Student: The target is a two-component system response regulator from an unclassified Spirochaetota bacterium, possibly just one domain of it.

Target sequence: MDRKSVLIIEDEMIHGMLLKSSIENSGYHVLDVISRGEDAVNAAIDHRPDLIISDILLKGEITGVDAIEQILNHVSIPFIFLTALNDTGIMNQANDTFPSAIINKPYDMKMLIETINSLLKNN

Starting minibinder: SKERERIMKKMDRLHWYFQVIENELGAVEESLPYSEDPEKSMKRIEQLKGFLDALRERLEELLAEYEAQ

Co-folded model of the target and the binder:
Amino acid sequence: MDRKSVLIIEDEMIHGMLLKSSIENSGYHVLDVISRGEDAVNAAIDHRPDLIISDILLKGEITGVDAIEQILNHVSIPFIFLTALNDTGIMNQANDTFPSAIINKPYDMKMLIETINSLLKNN
Amino acid sequence: SKERERIMKKMDRLHWYFQVIENELGAVEESLPYSEDPEKSMKRIEQLKGFLDALRERLEELLAEYEAQ
Repeated sequence: MDRKSVLIIEDEMIHGMLLKSSIENSGYHVLDVISRGEDAVNAAIDHRPDLIISDILLKGEITGVDAIEQILNHVSIPFIFLTALNDTGIMNQANDTFPSAIINKPYDMKMLIETINSLLKNN
Repeated sequence: SKERERIMKKMDRLHWYFQVIENELGAVEESLPYSEDPEKSMKRIEQLKGFLDALRERLEELLAEYEAQ
């Protein structure tokens, strides 16, 4: 039985593992928690997750928004952005990718799971 | 100081993570008497306990960084 799959793009280890843990406890398969945007592009193209959850900002060479833009050039996958900032510049870029949701940190994990459910269980 | 402010923001993030774990532990505790698979619930508790240990270690690291400023 193939569970719906989620790719997590998050460079803060504890948050990434907690997010993975909560999503898996809800019945989904987390393919990976990836800290670098360039690695996330490769993983999404290769494994075609059913959903991507990404921070807007990442350590490394490209942002989460940049990574999503590159992924969308190759595959069409729904995605959610997580943000700790209300930066007008990068928020405009993020909105222009047409995410399924943009969720501000700190967020309610139960609400995030409900959003994931609405994207993956009803389609 | 910018460095101390950055460390304090990281500590605020740990506070949020503690709240998440507390809420999830509360959910397991509430459902445990009615669980169809108590062993799965106990594994969840151990997993959440592991996150608490990780948070403690991270907090100790942040306190050391703060003191060094």

Tutor: All structures and binding effects here are model predictions, not experimental findings.

Student: How would you characterise the impact of the binder swaps V20M and N23D on the bound state?

Tutor: It is predicted to be stabilised, so this mutant becomes the current lead. Both positions lie in the binder's first helix. V20 rested against target L18 and M109, whereas the longer, flexible methionine touches only M109. Position 23 makes no lasting contact either way, and binder E24 loses its hydrogen bond to target S22. These contacts don't explain the gain, and neither swap can be credited alone.

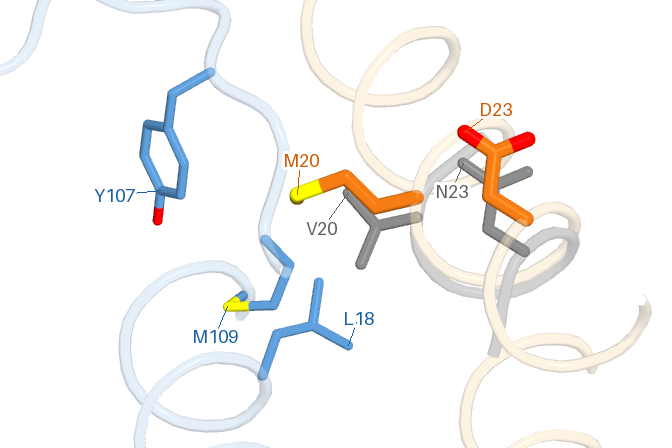
V20M and N23D with target L18, Y107 and M109, showing old side chains in gray, new ones in orange and target residues in blue. Each close-up shows one of several predicted models, with close polar atoms joined by dashes; some don't hold up in repeat predictions, and the text doesn't count them.

Student: Do W16V, F51L and R58K make the current lead a better binder?

Tutor: No, a worse one, by prediction. In the first helix, W16 lay against target H15, K105, P106 and Y107 and hydrogen-bonded to the Y107 backbone; valine merely grazes P106. In the second, leucine keeps F51's contacts with target M17 and L18 but misses S21, and K58 loses the arginine's contact with target I14. Binder R13 gains a salt bridge to target E12, apparently too little to offset the smaller side chains.

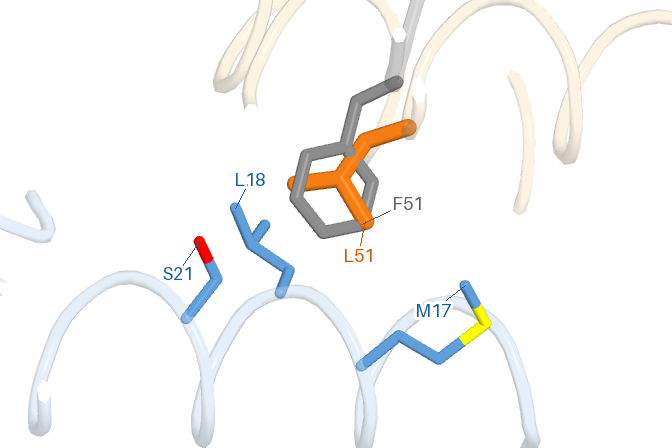
F51L with target M17, L18 and S21.

Student: Could L14T, Q47R and F51A give the binder a tighter hold?

Tutor: No, a far looser hold is predicted, with no reliable bound arrangement. Binder L14 and Q47 only brushed target I14 and S21, respectively, while F51 covered target M17, L18 and S21. Removing that ring plausibly leaves a hydrophobic patch unfilled, though the other swaps may contribute.

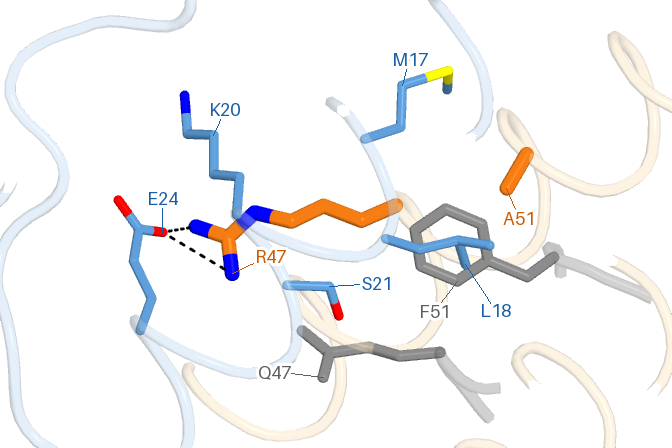
F51A and Q47R with target M17, L18, K20, S21 and E24.

Student: Is I21K with R44N and F51W a gain-of-affinity combination?

Tutor: No, predicted affinity falls sharply, and the binder cannot be placed with confidence. Lysine puts a charge where I21 met the nonpolar target L18. Asparagine may be too short to replace R44, which hydrogen-bonded to target S21 and S22 and lay against N25. Tryptophan may crowd the F51 site. Any of these could be responsible.

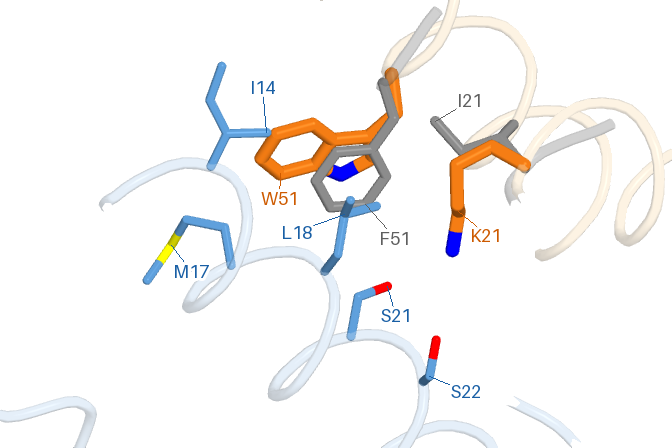
F51W and I21K laid onto the current lead's pose, with target I14, M17, L18, S21 and S22.

Student: Weaker or stronger: the binder with W16F and R58A?

Tutor: Weaker, the model says. Phenylalanine still meets target P106 and Y107 but loses H15 and K105, and it has no ring NH to donate the backbone hydrogen bond. Alanine scarcely reaches target I14, where R58 rested. The salt bridge from binder R13 to target E12 appears again, without making up the difference.

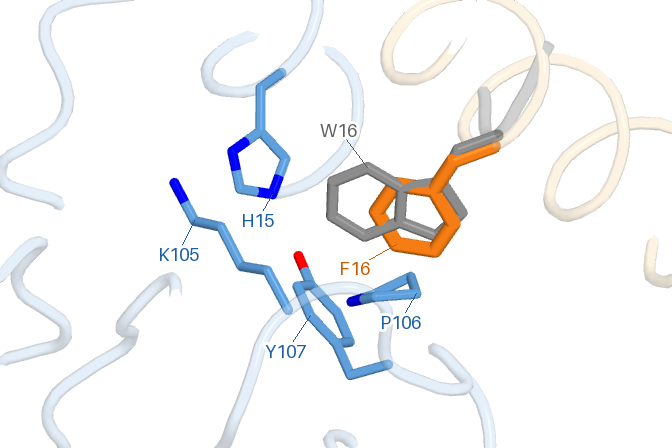
W16F with target H15, K105, P106 and Y107.

Student: What do Q47S and F51H do to the bound state?

Tutor: They are predicted to destabilise it greatly. Serine, like Q47, only skims target S21. Histidine retains target M17 and L18 but loses S21, and binder Y17 no longer leans on target E12. I infer that a smaller, polar ring suits the greasy methionine and leucine poorly, although the serine's share is unknown.

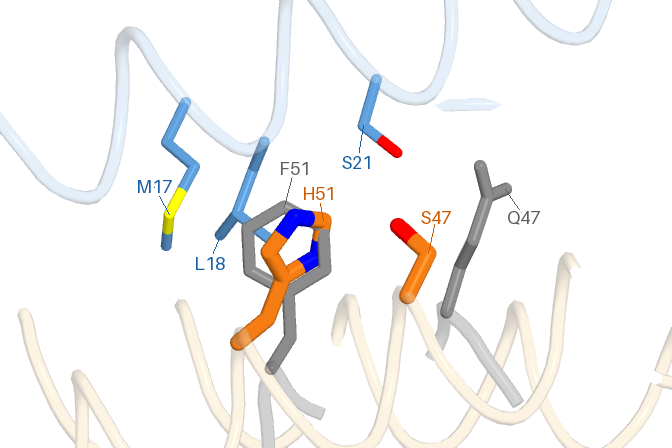
F51H and Q47S with target M17, L18 and S21.

Student: Do K40R and R44D make it a better binder?

Tutor: No, a much worse one in the prediction, with no dependable pose. K40R keeps the charge at a second-helix position that hardly touched target N25. R44D is more drastic: a short acid replaces a long hydrogen-bond donor that reached target S21 and S22. That makes it the likelier cause.

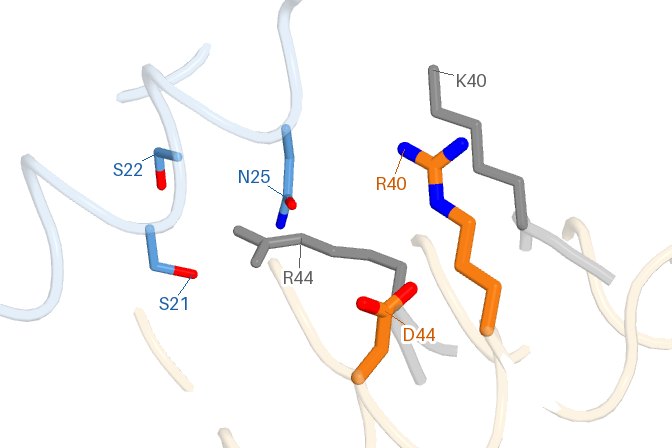
R44D and K40R with target S21, S22 and N25.

Student: Could F51Y alone tighten the hold?

Tutor: No, the computed hold is far looser, and no convincing complex emerges. Tyrosine adds just a hydroxyl to the ring that sat on target M17, L18 and S21. The site may lack room for that group, or bury it without a hydrogen-bond partner. Here the loss belongs to position 51 alone.

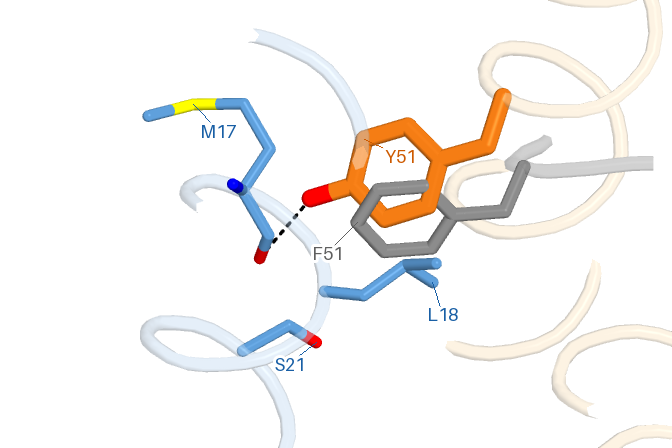
F51Y with target M17, L18 and S21.

Student: Does affinity improve when R13P accompanies F51Y?

Tutor: No, predicted affinity drops steeply, again without a trustworthy pose. Binder R13 made only glancing contact with target E12, and proline can disrupt a helix. But F51Y does comparable damage by itself, so the proline's effect cannot be read.

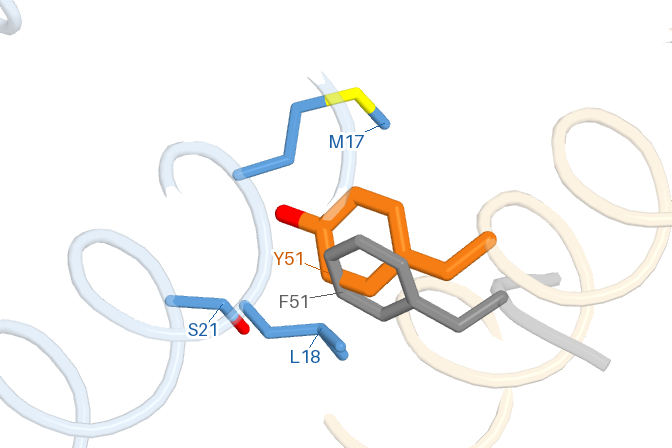
F51Y with target M17, L18 and S21.

Student: Weaker or stronger with W16F, D23N and R58E?

Tutor: Weaker, as modelled. F16 again keeps target P106 and Y107 while giving up H15, K105 and the hydrogen bond. Position 23 stays off the interface, and E58 touches target I14 as the arginine did. Binder Y17 also loses target I14 and L18. Both W16F mutants fall behind, which points toward the missing tryptophan, though both also alter R58.

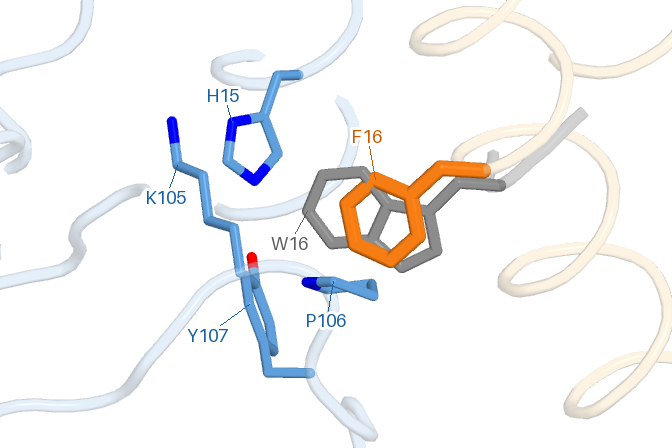
W16F with target H15, K105, P106 and Y107.

Student: How do R13Y and Y17L affect the bound state?

Tutor: It is predicted to be destabilised. Where R13 just brushed target E12, tyrosine lies against E12, H15 and K105, hydrogen-bonding to H15 and K105. However, binder Y17 had hydrogen-bonded to target E12 and spanned I14, H15 and L18, and leucine keeps only H15. Binder W16 also loses its backbone hydrogen bond, and binder K10 comes near the like-charged target K59. The new contacts seem not to repay those costs.

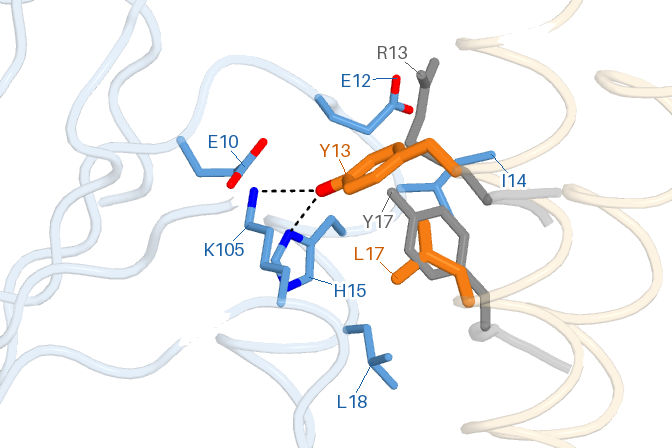
Y17L and R13Y with target E10, E12, I14, H15, L18 and K105.

Student: Does L55I make a better binder?

Tutor: Yes, it is predicted to, and this mutant is now the current lead. In the second helix, L55 touched target I14, while isoleucine has no persistent target contact. The gain belongs to this swap, but the contacts don't account for it.

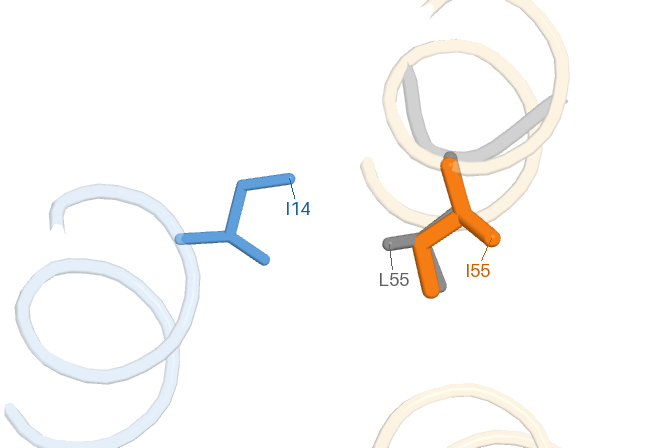
L55I with target I14.

Student: Could R13N, R44H and F51W strengthen its grip?

Tutor: No, a far looser grip is expected, and the pose is uncertain. R13 was marginal beside target E12. Histidine lacks R44's reach toward target S21, S22 and N25, and tryptophan may be too bulky over target M17 and L18. This echoes the earlier mutant changing both 44 and 51, and again their effects are inseparable.

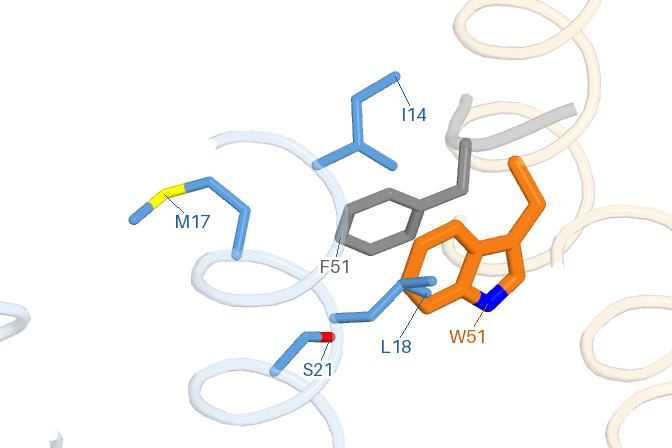
F51W laid onto the current lead's pose, with target I14, M17, L18 and S21.

Student: Is I21V with A54L and L63K a gain-of-affinity combination?

Tutor: Yes, predicted affinity improves, and all three swaps pass into the current lead. Valine preserves I21's contact with target L18. In the second helix, A54 had no regular contact, but leucine reaches target I14 and M17. Position 63 stays clear of the target. Binder Q47 gains a hydrogen bond to target S21, while binder W16 loses target H15. Extra hydrophobic coverage from L54 is a plausible explanation, though it is not tested alone.

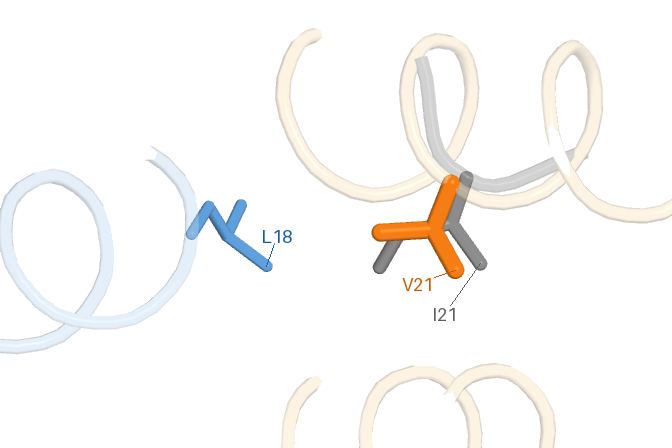
I21V with target L18.

Student: Weaker or stronger with K40E, Q47D and F51Q?

Tutor: Much weaker by prediction, with no well-defined binding mode. Glutamate reverses the charge at the fringe near target N25, aspartate shortens the side chain bonded to target S21, and glutamine replaces the ring on target M17 and L18 with a polar amide. That last change fits the pattern at 51, but the acids may also matter.

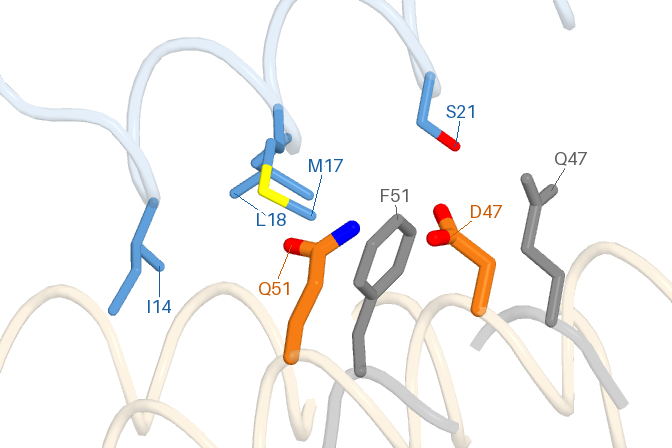
F51Q and Q47D with target I14, M17, L18 and S21.

Student: What is the impact of L14F, M20F and R44T on the bound state?

Tutor: It is strongly destabilised in the model, which cannot settle on a pose. Rigid rings replace L14, which grazed target I14, and M20, which rested on target M109. Threonine probably cannot reach R44's partners, target S21 and S22. Crowding, lost hydrogen bonds or both could be at work.

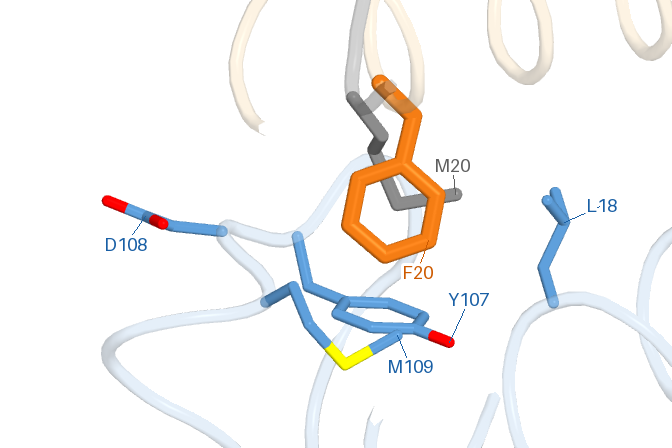
M20F with target L18, Y107, D108 and M109.

Student: Does W16Y alone make it a better binder?

Tutor: No, it is predicted to be far worse. Tyrosine still hydrogen-bonds to the backbone of target Y107, but of the loop residues K105, P106 and Y107 that tryptophan covered, it lies against only P106. Binder R13 forms its salt bridge with target E12 and binder M20 reaches target Y107, without rescuing it. So the hydrogen bond is evidently not enough, and tryptophan's broad surface probably matters.

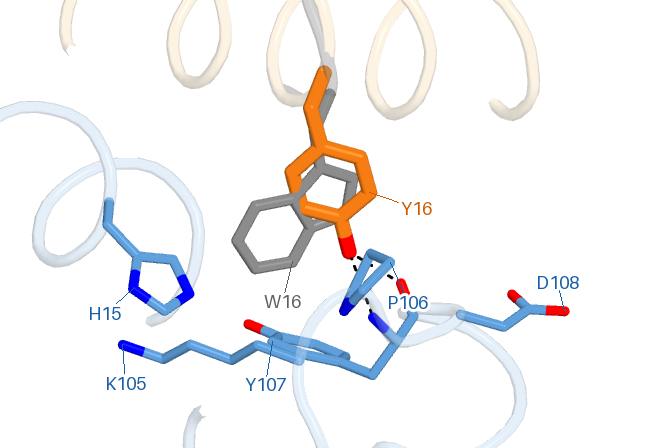
W16Y with target H15, K105, P106, Y107 and D108.

Student: Which design comes out best overall?

Tutor: The one carrying V20M, N23D, L55I, I21V, A54L and L63K. It has a confidently modelled interface and is predicted to bind far better than the start.

Its sequence: SKERERIMKKMDRLHWYFQMVEDELGAVEESLPYSEDPEKSMKRIEQLKGFLDLIRERLEELKAEYEAQ

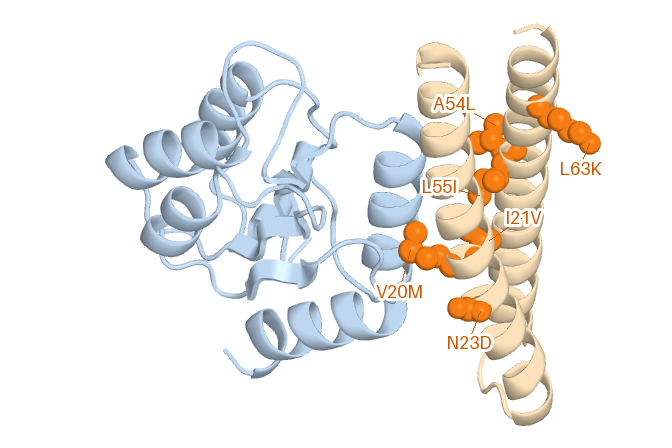
The whole final complex, with the target in pale blue, the binder in pale orange and side chains that differ from the start as orange spheres.

Student: What does this target want from a binder?

Tutor: The predictions favor nonpolar coverage of the target's I14, M17 and L18, flanked by hydrogen bonds. On the binder's first helix, they favor tryptophan at 16 against the target's K105 to Y107 loop, and tyrosine at 17 bonding to target E12 while covering I14, H15 and L18. Methionine at 20 meets target M109, and a small hydrophobic residue at 21 suffices for target L18.

On the second helix, they favor phenylalanine at 51, with leucine at 54 extending the coverage and R58 beside target I14. Isoleucine is preferred to leucine at 55, for unclear reasons. The long polar side chains of R44 and Q47 bond to target S21, with R44 also reaching S22.

Avoid smaller side chains at 16, and smaller, larger or more polar ones at 51; even tyrosine alone is predicted to be very costly at either. Replacing R44 or Y17 also looks risky, though those swaps always come with others.